Mutations in a nanobody modelled against a Roseofilum peptidase C39-like protein

The target is a peptidase C39-like domain-containing protein from Roseofilum.

Target sequence: MIFKKKKTEDDNAVRDINPQTLNNESGWQSLSPALIHQAQQLPAQKESWSCGPNSAYRALCLNGQHTSAKGLQSFIENCPVSLGGHDSTKIGPTPSKLAKYIDNYTSSSVNECSCVKWNSFWPAIQGNLGKHPSLVLVQFSTFKLHYVNVVGYNSHSKEVAILDTNNSLEAWTIEQFRHLTAISAKYLSKNYYAIHLT

Starting nanobody, numbered sequentially rather than by an antibody scheme: QVQLVESGGGLVQPGGSLRLSCVASGFTFSDGDMNWFRQAPGKEREFVAGVNLLGGITYYADSVKGRFTVSRDDAKNTVYLQMNSLKPEDTGVYYCKRYDDDSRQSLWGQGTQVTVSS

Here is the predicted structure of the unmutated complex.
Amino acid sequence: MIFKKKKTEDDNAVRDINPQTLNNESGWQSLSPALIHQAQQLPAQKESWSCGPNSAYRALCLNGQHTSAKGLQSFIENCPVSLGGHDSTKIGPTPSKLAKYIDNYTSSSVNECSCVKWNSFWPAIQGNLGKHPSLVLVQFSTFKLHYVNVVGYNSHSKEVAILDTNNSLEAWTIEQFRHLTAISAKYLSKNYYAIHLT
Amino acid sequence: QVQLVESGGGLVQPGGSLRLSCVASGFTFSDGDMNWFRQAPGKEREFVAGVNLLGGITYYADSVKGRFTVSRDDAKNTVYLQMNSLKPEDTGVYYCKRYDDDSRQSLWGQGTQVTVSS
Repeated sequence: MIFKKKKTEDDNAVRDINPQTLNNESGWQSLSPALIHQAQQLPAQKESWSCGPNSAYRALCLNGQHTSAKGLQSFIENCPVSLGGHDSTKIGPTPSKLAKYIDNYTSSSVNECSCVKWNSFWPAIQGNLGKHPSLVLVQFSTFKLHYVNVVGYNSHSKEVAILDTNNSLEAWTIEQFRHLTAISAKYLSKNYYAIHLT
Repeated sequence: QVQLVESGGGLVQPGGSLRLSCVASGFTFSDGDMNWFRQAPGKEREFVAGVNLLGGITYYADSVKGRFTVSRDDAKNTVYLQMNSLKPEDTGVYYCKRYDDDSRQSLWGQGTQVTVSS
């Protein structure tokens, strides 16, 4: 399992949800349920290095761009990669390389947000809710970084809707979301990171 | 300072031709891909054509393949879009775009209007 979540003691921090439950009457401000469902039909992530391009292609789908299983495979194959360690093991693109790569595939603007404080990070995501996807970096463990898409927020229940590369759609409490998006300074010079389409 | 400026738009009859230019300033032009988009009134902006760094690979939307040619001249910091066999559905504002490494976001030109009408 290449994207295990960092658990908290609160077993209610994460629950599975359905795109059809993301509506204004239930308090959700979200991307189109039809586009979320369409993104879930893409092949799940296969290789550990490829969370960047897998999440990015789902962001393109969520943004209404043309998507297909064949298109995803080509997108992954053309994605810039780094070679790491002594054995030249394939590593996914740096966040800035991923943002630059995405920019070639969308009619939206792409911008990176590196934020030291939660109170700068969260309002930027809130400004995008219901309009365009935000691709956020999460830390599942000391050595495991991952990308997910924010697809909605419920201000009543205080839950963030997350689409992952295994095609799961989950509601995370805002506390769990804040916990997982707080990146250790040991690995990065910043505490929070997102790529916004706008 | 850092900017993209399109020019060469205008009014043309169906079947006519136009050549658009996009001049870049304030950054290293040669180290990034350059893309053209267009937007008709009341419609979403759509991809038209792109050229990778060094100019070796070009990309086209299906609707313009065979009619449009994108190219770049790195010495002049310019990307071109040659548009032939123009149709009324090609009408719109044409934008050039690239990713700006320094500001860490997309950079768009202001656009140039192309109108194809009899």

However plausible, all structures and binding effects described here are computed, not measured.

The starting nanobody is the initial working design, and the first mutations change its CDR3 residues Tyr99 to Thr and Asp101 to His. Tyr99 lies against target Ala99, Lys100, Asp103 and Val110 and hydrogen-bonds to Glu112, while Asp101 forms a salt bridge with target Lys100. Predicted affinity is far lower, and the pair is dropped. No reliable pose emerges, perhaps because a broad ring and a complementary charge disappear together.

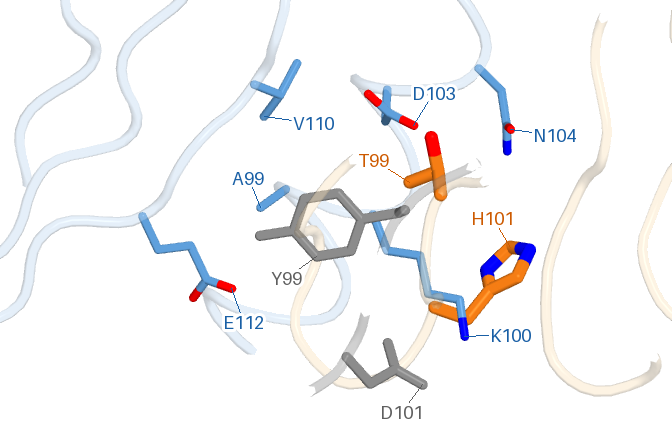
Tyr99 to Thr and Asp101 to His, with old side chains gray, new ones orange, and target residues, including Lys100, Asp103 and Glu112, blue. Dashes in these pictures mark polar contacts in a single prediction; the discussion ignores those that don't recur across predictions.

The next design changes binder Ser106 to Thr. The serine hydrogen-bonds to target Asp103 and the Val110 backbone and touches Ser109. The modelled interaction is essentially unchanged, so serine stays. Threonine preserves these contacts, probably because it retains a hydroxyl, and also rests against target Asp103, though some contacts elsewhere lapse.

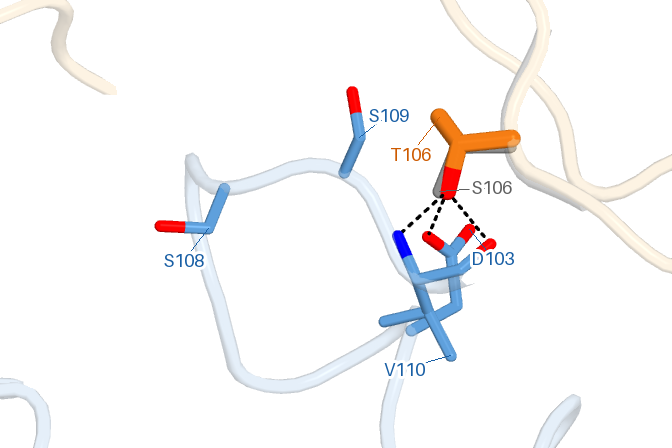
Ser106 to Thr beside target Asp103, Ser109 and Val110.

Lys97 to Ser is paired with Gln105 to His in CDR3. Lys97 forms a salt bridge with target Asp103 and hydrogen-bonds to the backbone of Asp103, Thr106 and Ser108; Gln105 touches target Asn111. This design greatly underperforms in silico and is discarded. Its placement is uncertain. Serine is probably too short to replace lysine and lacks its charge, although His105 may contribute.

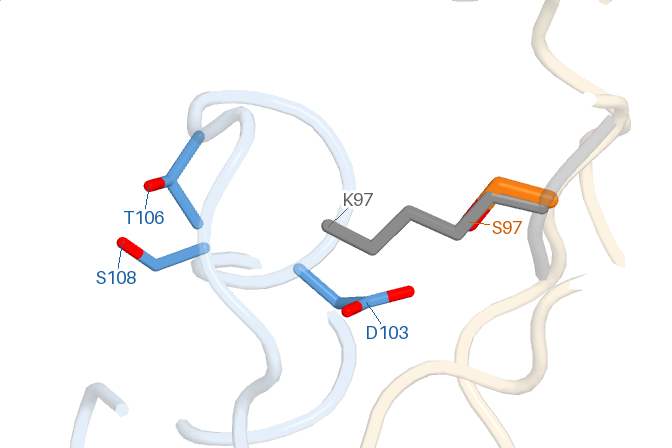
Lys97 to Ser near target Asp103, Thr106 and Ser108.

Another design combines binder Asp31 to Ser with Lys97 to Phe. Asp31 makes a backbone hydrogen bond to target Lys100, and Lys97 holds the polar network around target Asp103. Binding is predicted to be much worse, and neither mutation is kept. There is no dependable pose, but a phenyl ring cannot supply lysine's bonds, which suggests the same cause as before without isolating it.

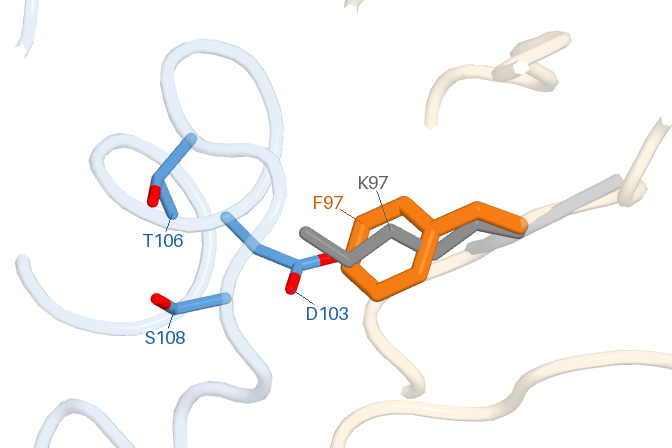
Lys97 to Phe near target Asp103, Thr106 and Ser108.

Binder Tyr99 to Trp and Gln105 to Asn alter the ring lying on target Lys100 and Asp103 and the amide touching target Asn111. The modelled interaction gets far weaker, leaving the working design unchanged. With no trustworthy pose, the effects of the larger ring and the shorter amide side chain cannot be separated.

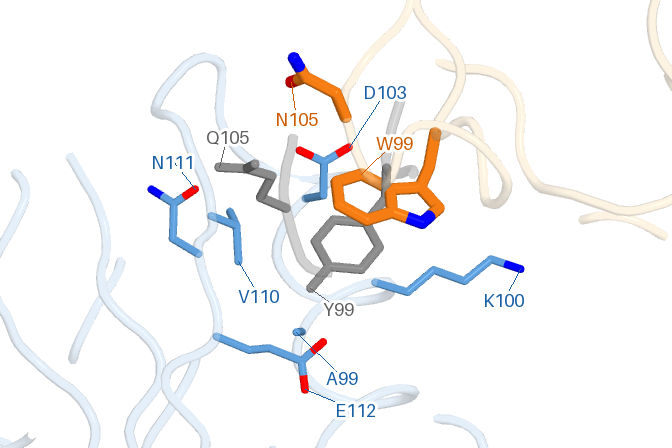
Tyr99 to Trp and Gln105 to Asn with target Lys100, Asp103, Asn111 and Glu112.

Gly55 to Arg in CDR2 and Asp102 to Val in CDR3 replace residues with no persistent target contact. The result is predicted to bind better and becomes the working design. Arg55 hydrogen-bonds to the backbone of target Asn78, while Val102 makes no lasting contact. The pose shifts, bringing binder Phe37 and Phe47 against target Tyr105. Binder Asn35 trades its hydrogen bond to target Asn104 for packing, and binder Asp31 loses its bond to target Lys100. Arginine's reach and the added aromatic packing may explain the gain, but neither mutation is tested alone.

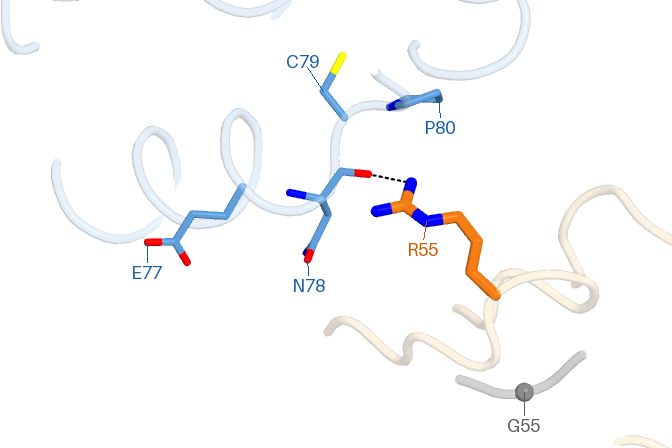
Gly55 to Arg beside target Glu77, Asn78, Cys79 and Pro80.

Binder Tyr99 to Trp is then tried alone, with the tyrosine now resting on target Lys100 and Asp103. Predicted affinity is higher, and the mutation is carried forward. Tryptophan touches the same residues, plausibly covering them more fully. Its earlier setback may therefore reflect the accompanying Asn105 or the earlier pose.

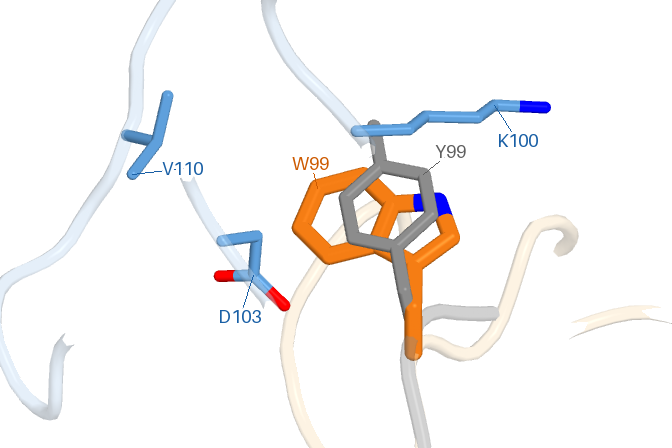
Tyr99 to Trp with target Lys100, Asp103 and Val110.

In CDR2, Asn52 to Asp and Leu54 to Arg change residues that do not consistently touch the target. This design outperforms the working design in silico and replaces it. Neither new side chain engages the target steadily, and binder Asp62 loses contact with target His66, so the contacts do not explain the gain.

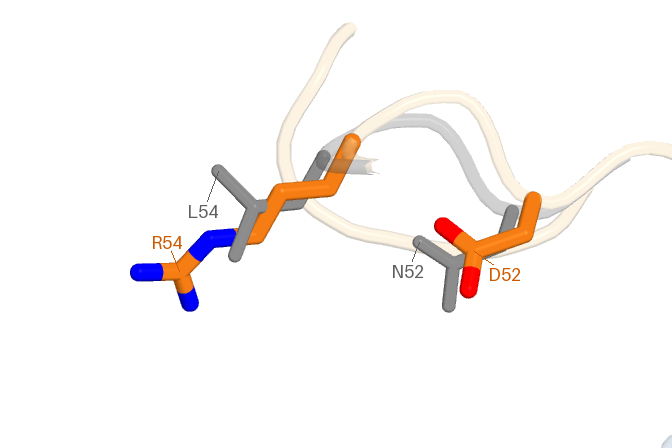
Asn52 to Asp and Leu54 to Arg, with no target residue close enough to draw.

Next come binder Asn35 to Met and Ile57 to Leu. Asn35 sits against target Asn104, and Ile57 only grazes target Asn78. The design is predicted to bind much more weakly and is set aside. It cannot be placed reliably. The longer methionine may crowd target Asn104, though an effect of Leu57 is not excluded.

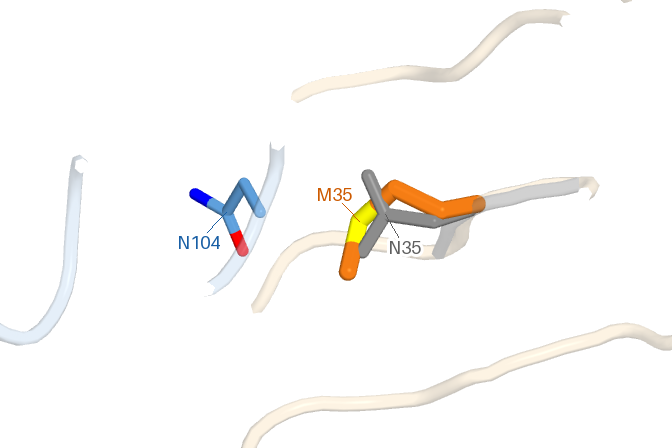
Asn35 to Met beside target Asn104.

Ser103 to Thr and Gln105 to Arg affect CDR3 residues that have no stable target partner in the current pose. Predicted affinity is about the same, and the working design stands. The replacements also find no steady partner, which probably explains their neutrality.

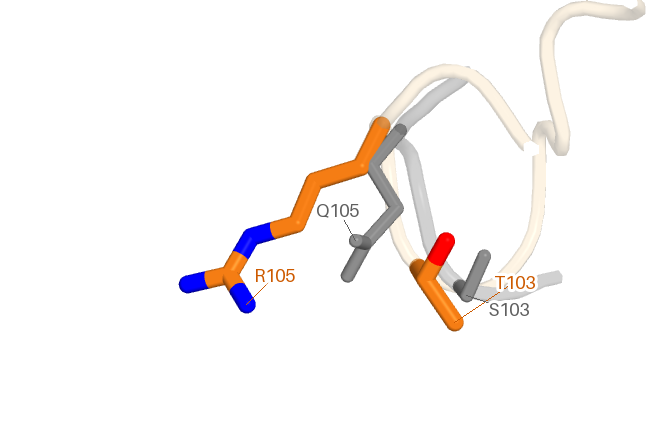
Ser103 to Thr and Gln105 to Arg, with no target residue within drawing range.

Binder Gln105 to Arg is also combined with Ser30 to Arg, in CDR1, again at positions lacking regular target contact. The design performs comparably in silico and is not adopted. Neither arginine settles on the target, suggesting that extra positive charge offers little at these sites.

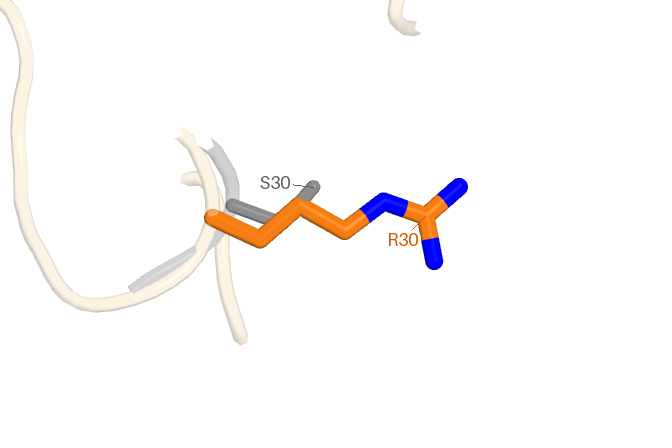
Ser30 to Arg, with no target residue near enough to show.

Tyr59 to Leu changes a CDR2 ring that lies against target Tyr105. The modelled interaction becomes much weaker, so tyrosine is retained. No convincing pose remains, and here a single mutation is responsible. Leucine is hydrophobic but has neither a flat aromatic face nor a hydroxyl, so hydrophobicity alone appears insufficient.

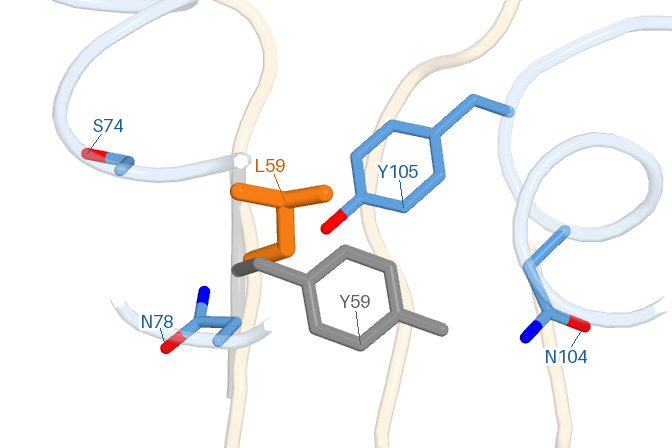
Tyr59 to Leu among target Ser74, Asn78, Asn104 and Tyr105.

Binder Arg55 to Glu and Trp99 to Arg replace, respectively, the hydrogen-bond partner of target Asn78 and the ring covering target Lys100 and Asp103. Predicted affinity is much lower, and both are rejected. The pose is unresolved. Glutamate's side chain cannot donate a hydrogen bond to a backbone carbonyl, and Arg99 may be repelled by target Lys100; either could matter.

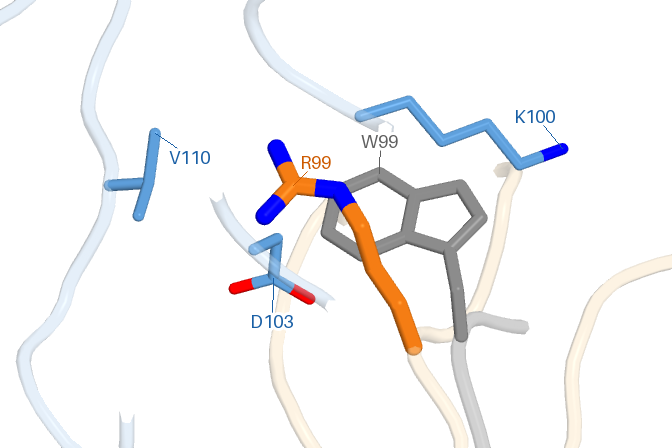
Trp99 to Arg with target Lys100, Asp103 and Val110.

Binder Asp33 to Leu accompanies Tyr59 to Thr. Asp33 touches and hydrogen-bonds to target Asn104, while Tyr59 meets target Tyr105. The design underperforms by a wide margin in silico and is dropped. It yields no credible pose. Losing the ring may be enough, as it is with Leu59, and the loss of aspartate's hydrogen bond could add to the cost.

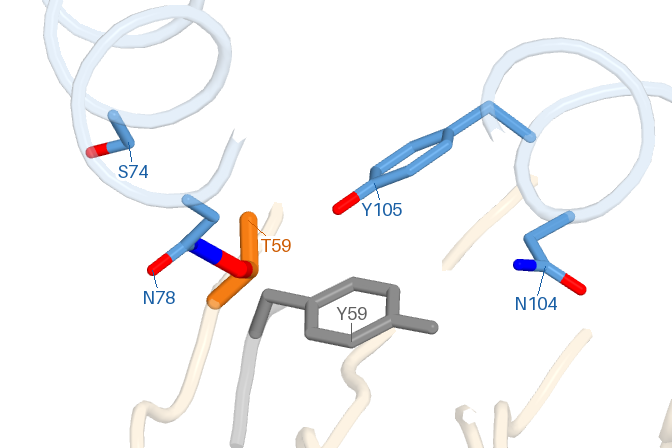
Tyr59 to Thr near target Asn78, Asn104 and Tyr105.

Binder Tyr59 to Asn and Ser106 to Tyr change the ring beside target Tyr105 and the small hydroxyl side chain bonded to target Asp103. This pair is predicted to bind far worse and is not kept. The binding geometry is uncertain, but the missing ring at position 59 is again a likely cause, possibly compounded by bulk at 106.

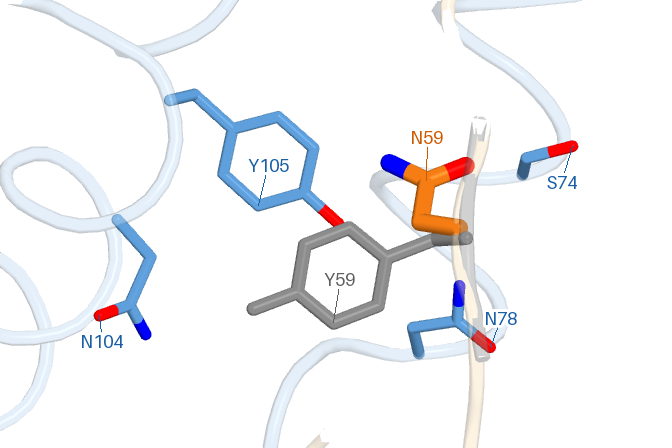
Tyr59 to Asn near target Asn78, Asn104 and Tyr105.

Binder Arg55 to Asp with Trp99 to Arg revisits the contacts with the target's Asn78 backbone and its Lys100 and Asp103. The modelled interaction weakens sharply, and the working design is retained. No reliable pose is found. Both designs with an acid at 55 also carry Arg99, so the cost of reversing that charge cannot be distinguished from that of replacing the ring.

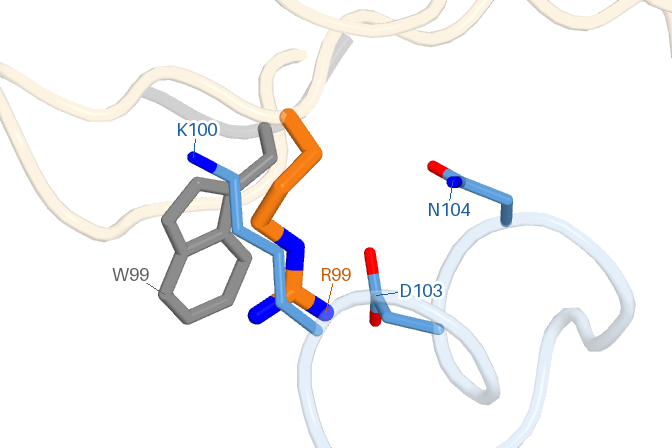
Trp99 to Arg with target Lys100, Asp103 and Asn104.

The best design overall carries Asn52 to Asp, Leu54 to Arg, Gly55 to Arg, Tyr99 to Trp and Asp102 to Val. It is predicted to bind far more tightly than the starting nanobody, with a confidently modelled interface.

Final sequence: QVQLVESGGGLVQPGGSLRLSCVASGFTFSDGDMNWFRQAPGKEREFVAGVDLRRGITYYADSVKGRFTVSRDDAKNTVYLQMNSLKPEDTGVYYCKRWDDVSRQSLWGQGTQVTVSS

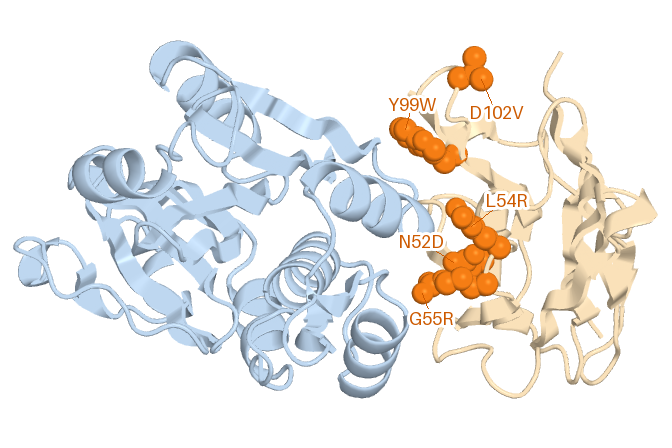
The final complex, with the target pale blue, the binder pale orange and side chains that differ from the start as orange spheres.

The predictions favor a binder that surrounds target Tyr105 with aromatic rings, here Phe37, Phe47 and Tyr59, and lays a broad ring, Trp99, over target Lys100 and Asp103. They also favor complementary charges, with binder Lys97 meeting target Asp103 and the nearby backbone, and binder Asp101 meeting target Lys100. Compact polar residues at binder positions 33 and 35 appear to suit target Asn104, a long hydrogen-bond donor at 55 reaches target Asn78, and either Ser or Thr serves at binder position 106. The clearest thing to avoid is replacing Tyr59 with a nonaromatic residue. Paired mutations argue, less directly, against removing the binder's Lys97, losing the ring at 99, placing an acid at 55 or putting a much larger side chain at 35 or 106.